Mutating an antibody Fv against nitrate reductase

The Fv covered a mostly helical surface of an alphaproteobacterial nitrate reductase, with the heavy chain mainly on one helix and the light chain on a neighbouring acidic stretch. All structures and binding changes here were computed, not measured.

Target: MKNLFARRAAPGRAAEVKAWVIQHLALTDDDLVTVAELACHEPGCPPVETVVTVHGSDGSRRTWCVHRALADIDEGDVTTALSGD

Starting Fv: VH: DVQLQESGPSLVKPSQTLSLTCSVTGDSIKPGIWSWIRKFPGNRLEYMGYVLSDGSTFYNPSLKSRISITRDTSKNQYYLDLNSVTTEDTATYYCANLALGYWGQGTLVTVSA VL: DIVLTQSPATLSVTPGNSVSLSCRASQSVRNNLHWYQQKSHESPRLLIKFASTSMSGIPSRFSGSGSGTDFTLSINSVETEDFGMYFCQQSSSSPYTFGGGTKLEIK

The two are predicted to dock like this:
Amino acid sequence: MKNLFARRAAPGRAAEVKAWVIQHLALTDDDLVTVAELACHEPGCPPVETVVTVHGSDGSRRTWCVHRALADIDEGDVTTALSGD
Amino acid sequence: DVQLQESGPSLVKPSQTLSLTCSVTGDSIKPGIWSWIRKFPGNRLEYMGYVLSDGSTFYNPSLKSRISITRDTSKNQYYLDLNSVTTEDTATYYCANLALGYWGQGTLVTVSA
Amino acid sequence: DIVLTQSPATLSVTPGNSVSLSCRASQSVRNNLHWYQQKSHESPRLLIKFASTSMSGIPSRFSGSGSGTDFTLSINSVETEDFGMYFCQQSSSSPYTFGGGTKLEIK
Repeated sequence: MKNLFARRAAPGRAAEVKAWVIQHLALTDDDLVTVAELACHEPGCPPVETVVTVHGSDGSRRTWCVHRALADIDEGDVTTALSGD
Repeated sequence: DVQLQESGPSLVKPSQTLSLTCSVTGDSIKPGIWSWIRKFPGNRLEYMGYVLSDGSTFYNPSLKSRISITRDTSKNQYYLDLNSVTTEDTATYYCANLALGYWGQGTLVTVSA
Repeated sequence: DIVLTQSPATLSVTPGNSVSLSCRASQSVRNNLHWYQQKSHESPRLLIKFASTSMSGIPSRFSGSGSGTDFTLSINSVETEDFGMYFCQQSSSSPYTFGGGTKLEIK
């Protein structure tokens, strides 16, 4: 709270990303979406990246890596990542 | 083929709570972002906030102490409560899913003594 | 909050002519800029998502371009049904914000 320039994700950003994923992929309540920040060591990647995983009700699992921290991710990032599968 | 419809009072007195209902038909409420937006006299649009199907919310900081958005998935409805209204809250209120481009028809709410 | 400034406030055009509507953002929204049409007593209608992607059912005379801070909605050969208000909206940063609108009217 003392760092006015901290780049923390707004409360609910992860839930917002989940909602974008659900809408874009037309998922149902039987699918599980997880959103996490993980260290990224790839060239041109920020220190952390956002990783989205969908656990389908059919047992499938799909993962996308978005080279942006959760605080910086937007709807366009999510849509682009999911379309580029 | 998803339809949104606002309902609630058209007149609210200052200091009261404005309460509106958005009914979603055509499909069940899918997981998604379900929003309230208002349009003031003079055509200014303000995004008020959202609720997700799991109950998670986001509120515009300009309204955070006064706003509550909730949902009832069994009725395919979500709700707006705006506390302590003043005449500056007079506007047309829309429920919407912006990502999918679905909007209700809008309901004018006048705040007047 | 990200401010979206639309210009001109009013644009008068003779049907058949082409026009461009401007939306400028106070900071980069990358491609997270969307365009709506709102006619009198109607709800906003989403025309363009992500700066340039036309929604299903939108006439081909509507197109969007731009990225970052400068965006344009172009209407080739304006038809009488096109008159009304046009708004841009950003979804890059919360809270989402709308521009003040451009009124397109018959000359």

Residues are numbered sequentially along each chain, rather than by an antibody scheme.

The light-chain Ser91→Asp and Ser92→Leu variant was predicted to engage the target far less strongly than the starting lead. Ser91 had hydrogen-bonded to target Glu75, and Ser92 had grazed Asp74. No reliable pose emerged, though a carboxylate beside these acids may have been repelled.

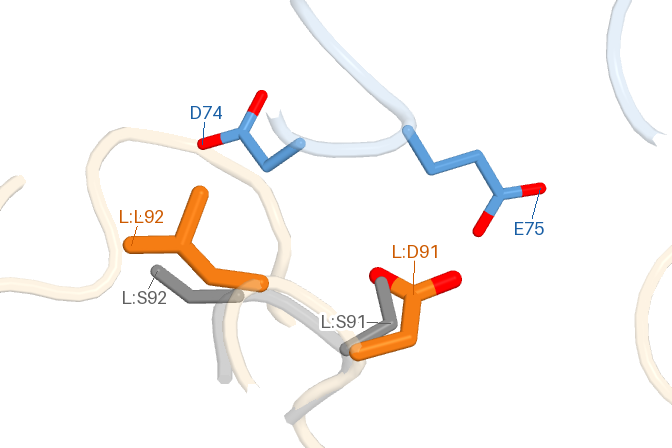
Light-chain Ser91→Asp and Ser92→Leu overlaid on the earlier pose near target Asp74 and Glu75, with old side chains gray, new ones orange and target residues blue. Only one of the repeated predictions is pictured each time, with dashes for its possible hydrogen bonds; the discussion ignores those that don't recur across predictions.

With heavy-chain Pro31→Leu and light-chain Ser94→Pro, one would expect about equally tight binding. Leu31 kept proline's packing on target Ile22 and reached Thr28 and Asp29, while light-chain position 94 stayed peripheral. The extra contacts brought no evident gain.

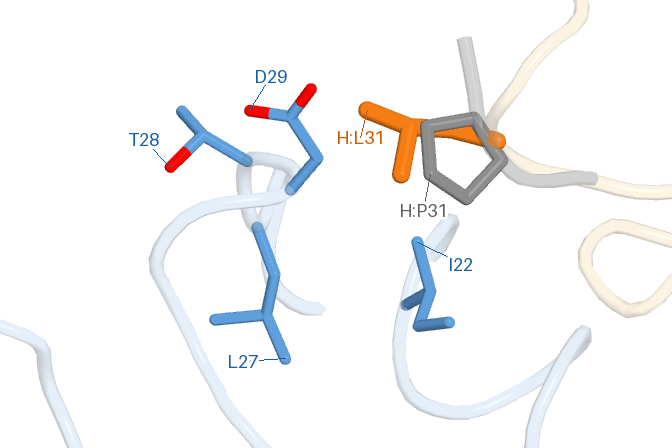
Heavy-chain Pro31→Leu with target Ile22, Thr28 and Asp29.

Introducing heavy-chain Tyr50→Met and Leu100→Val left predicted binding steady. Tyrosine's packing on target Glu16 gave way to a brush with Ala19, and Val100 lost leucine's faint touch on Gln23. The pose shifted toward the target's Leu27 loop, where new contacts perhaps compensated.

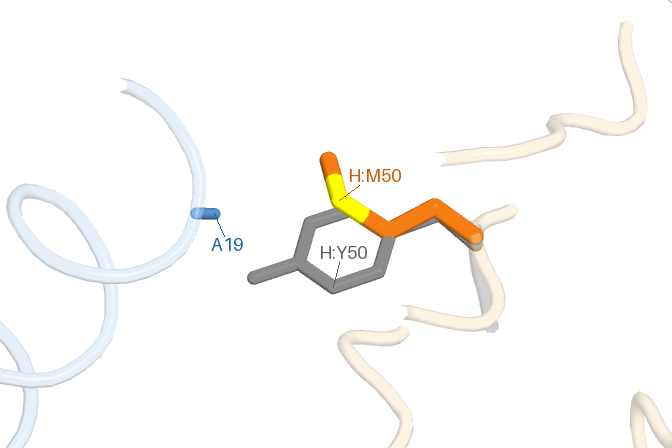
Heavy-chain Tyr50→Met near target Ala19, with the old binder overlaid on the new pose.

Heavy-chain Pro31→Arg with light-chain Tyr96→Gly had essentially no predicted effect. Arg31 lay against target Ala26 and Thr28 instead of Ile22, and glycine gave up tyrosine's hydrogen bond to Glu16. The pose shifted again, so that bond seemed dispensable in this arrangement.

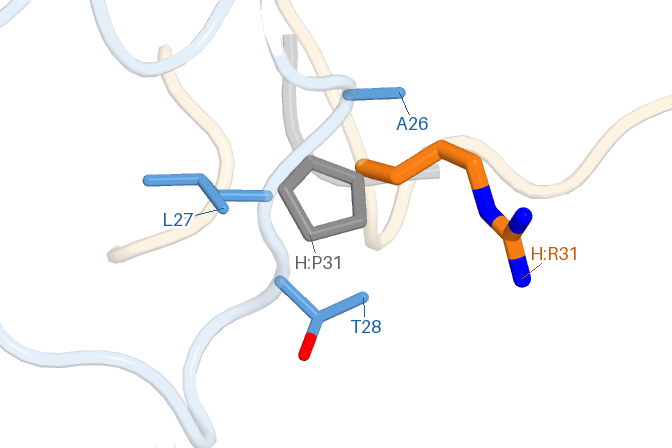
Heavy-chain Pro31→Arg near target Ala26 and Thr28, with the old binder overlaid on the new pose.

The light-chain Arg30→Asn and Asn32→Arg variant bound far less strongly in the prediction. Arg30 had formed salt bridges with target Asp74 and Asp77, while Asn32 had hydrogen-bonded to Asp74 and the Gly76 backbone. The variant found no dependable pose, suggesting that an arginine nearby could not replace that network.

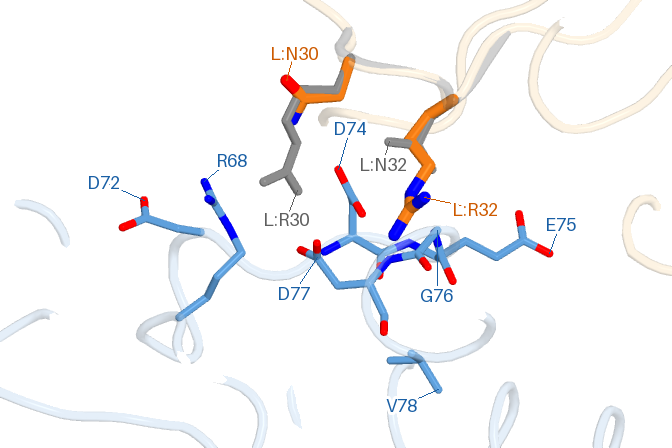
Light-chain Arg30→Asn and Asn32→Arg overlaid on the earlier pose near target Asp74, Gly76 and Asp77.

Heavy-chain Leu52→Tyr plus light-chain Tyr96→Pro was expected to bind much more weakly. Leu52 had rested on target Ala15, and Tyr96 had bonded to Glu16. Docking became uncertain. Since losing Tyr96 had been tolerated once, crowding by the new tyrosine or loop distortion by proline seemed plausible.

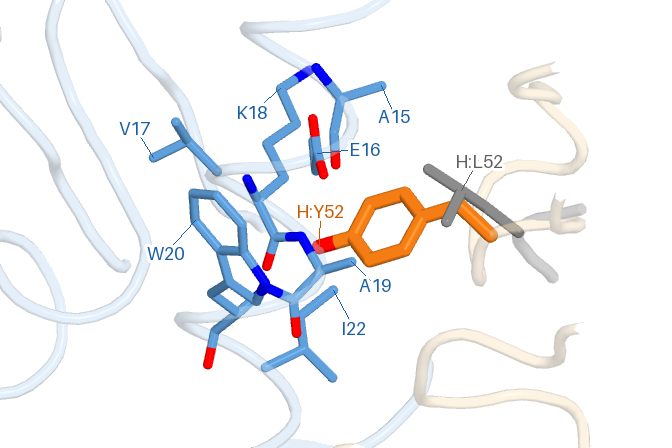
Heavy-chain Leu52→Tyr overlaid on the earlier pose near target Ala15 and Glu16.

Introducing heavy-chain Gly32→Asn alone made predicted binding far looser. Glycine had only skimmed target Ala19 and Gln23, and the variant had no trustworthy pose. Asparagine's polar amide may have been ill suited beside the alanine methyl.

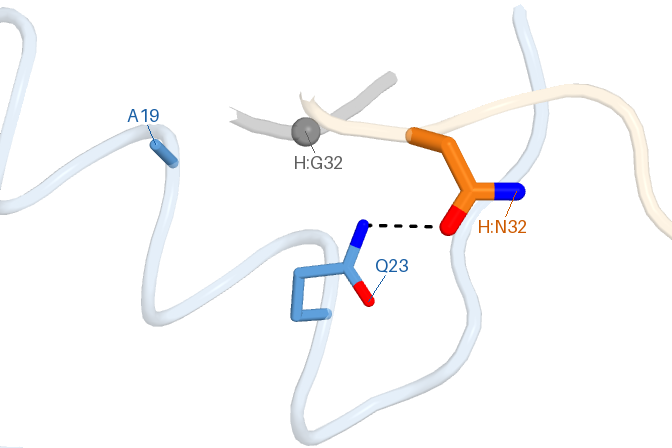
Heavy-chain Gly32→Asn with target Ala19 and Gln23.

Heavy-chain Gly32→Val with light-chain Ser92→His was predicted to be favorable. Valine packed against target Ala19, Ile22 and Gln23, with a backbone hydrogen bond to Gln23, apparently filling space that glycine left open. His92 turned serine's glancing contact with target Asp74 into a hydrogen bond. Either could have helped, and this pair became the current lead.

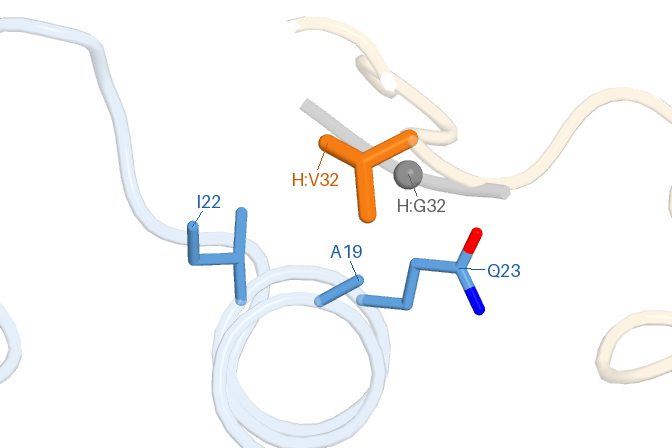
Heavy-chain Gly32→Val with target Ala19, Ile22 and Gln23.

The heavy-chain Val32→Ile and Asn97→Ser variant was modelled as engaging less strongly than the current lead. Of valine's target partners, isoleucine kept only Ala19, and the shorter Ser97 lost asparagine's hydrogen bond to Gln23. Loosening the hold on Gln23 from both positions probably mattered.

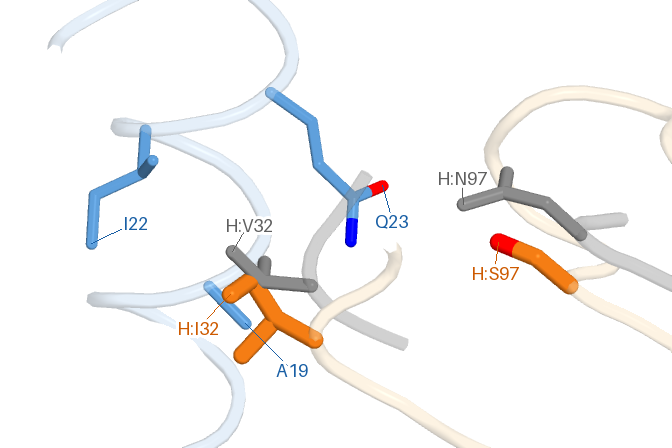
Heavy-chain Val32→Ile and Asn97→Ser with target Ala19, Ile22 and Gln23.

With heavy-chain Ala99→Gln, one would expect tighter binding. Like alanine, glutamine only brushed target Gln23 and Glu75, now also Trp20. However, heavy-chain Lys30 gained a backbone hydrogen bond to Gln23, Leu100 packed on it, and Ile29 met target Ala26, so the benefit may have been indirect. This variant became the current lead.

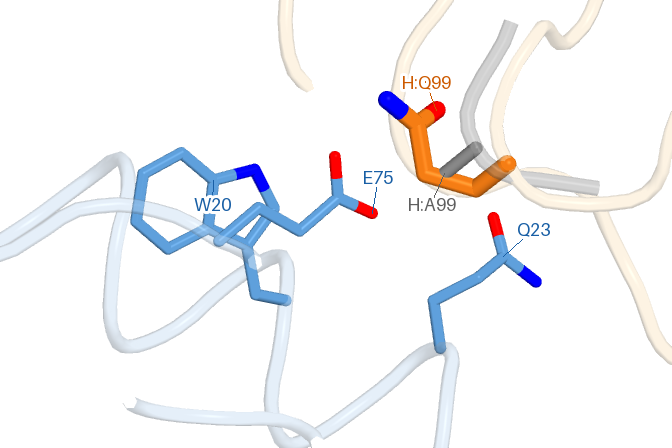
Heavy-chain Ala99→Gln with target Trp20, Gln23 and Glu75.

Introducing heavy-chain Ser56→Ile left predicted binding about level. Both side chains merely grazed target Ala15, so the added hydrophobic bulk apparently found little to cover. The lead was unchanged.

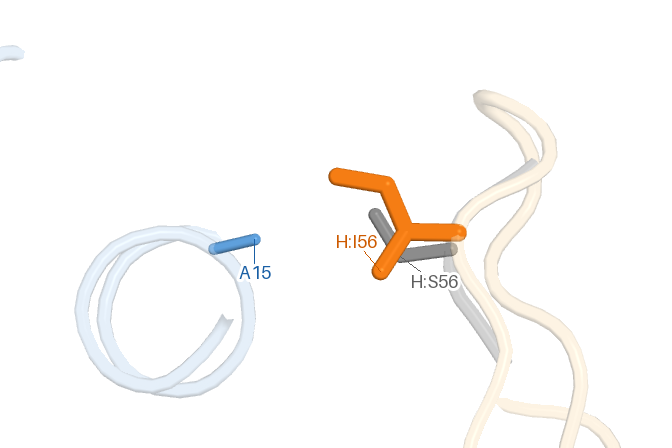
Heavy-chain Ser56→Ile with target Ala15.

Heavy-chain Ser56→Trp with light-chain Phe50→Lys was strongly unfavorable in the prediction. Tryptophan added packing on target Pro11, Gly12 and Ala15. Lysine, though, traded phenylalanine's packing across Glu75, Gly76 and Thr79 for a hydrogen bond to Thr79. Losing that flat aromatic cover was the likelier cause, although it was not tested alone.

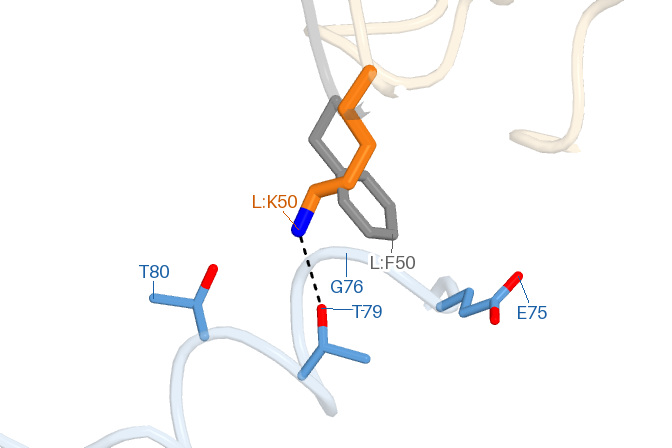
Light-chain Phe50→Lys with target Glu75, Gly76 and Thr79.

The heavy-chain Lys30→Arg and light-chain Ser91→Lys variant was computed to engage less strongly than the current lead. Arg30 kept the backbone bond to target Gln23, adding a hydrogen bond to the Leu27 backbone and a salt bridge to Asp29. Lys91 paired with target Glu75, which serine by then only grazed. Light-chain Asn32 lost its bond to target Gly76 and heavy-chain Ile29 left Ala26, but the contacts did not clearly explain the decline.

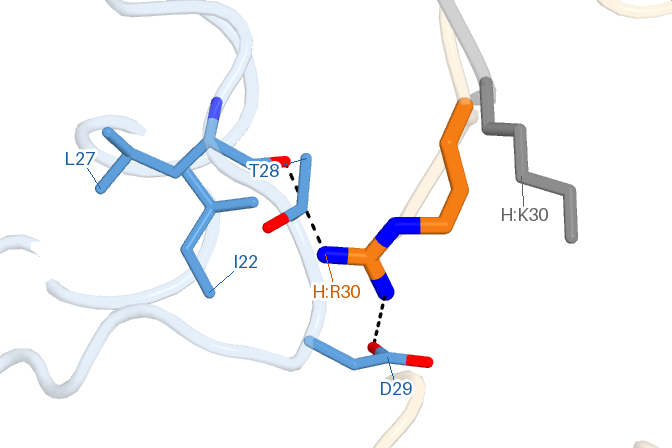
Heavy-chain Lys30→Arg with target Leu27 and Asp29.

Heavy-chain Pro31→Leu plus light-chain Ser91→Arg was expected to bind more tightly. Leu31, like proline, scarcely met target Gln23. Arg91 replaced serine's slight contact with a salt bridge to target Glu75, and heavy-chain Gln99 gained a hydrogen bond to the same carboxylate. Arginine's broad guanidinium may have fitted better than lysine's amine, though their accompanying mutations differed. Both mutations joined the current lead.

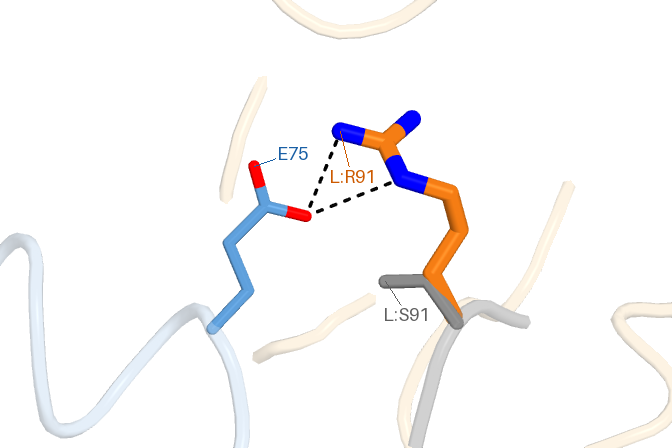
Light-chain Ser91→Arg with target Glu75.

Introducing heavy-chain Leu100→Ile and light-chain Arg30→His gave far looser predicted binding, with no convincing pose. Leu100 had packed on target Gln23, while Arg30 had bridged Asp74 and Asp77 and bonded to the Asp72 backbone, despite the nearby positive Arg68. Histidine, shorter and mostly neutral, probably could not do the same.

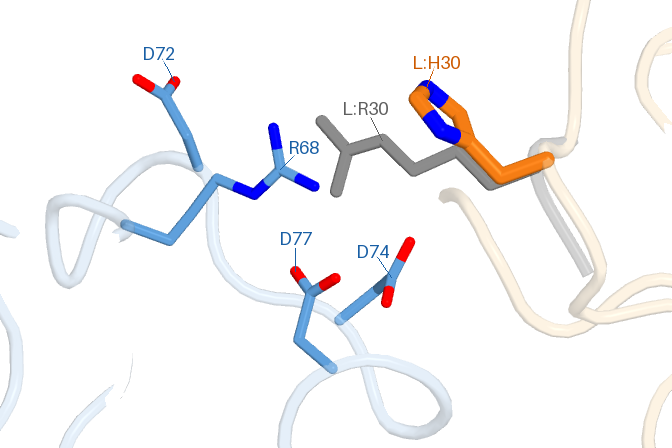
Light-chain Arg30→His overlaid on the earlier pose near target Arg68, Asp72, Asp74 and Asp77.

The best design carried heavy-chain Pro31→Leu, Gly32→Val and Ala99→Gln with light-chain Ser91→Arg and Ser92→His. It was predicted to bind far better than the start, with a confidently modelled interface.

Final Fv: VH: DVQLQESGPSLVKPSQTLSLTCSVTGDSIKLVIWSWIRKFPGNRLEYMGYVLSDGSTFYNPSLKSRISITRDTSKNQYYLDLNSVTTEDTATYYCANLQLGYWGQGTLVTVSA VL: DIVLTQSPATLSVTPGNSVSLSCRASQSVRNNLHWYQQKSHESPRLLIKFASTSMSGIPSRFSGSGSGTDFTLSINSVETEDFGMYFCQQRHSSPYTFGGGTKLEIK

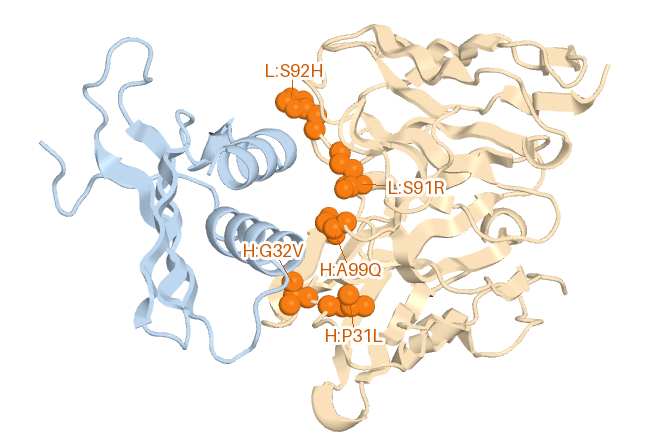
The final complex, with the target pale blue, the binder pale orange and mutated side chains as orange spheres.

On the target's Ala19, Ile22 and Gln23 face, the predictions favored compact, nonpolar valine at heavy-chain 32, with heavy-chain Asn97 hydrogen-bonding to Gln23 and Gln99 spanning Gln23 and Glu75. On the acidic stretch, they favored light-chain arginines at 30 and 91, hydrogen-bonding Asn32 and His92 for target Asp74, and aromatic Phe50 over Gly76. Most of these preferences came from paired mutations, so individual credit remained uncertain.

The clearest thing to avoid was asparagine at heavy-chain 32. Replacing light-chain Arg30 or Phe50, or putting an acid at light-chain 91, also accompanied large predicted losses. Extra positive charge or extra contacts alone did not reliably help.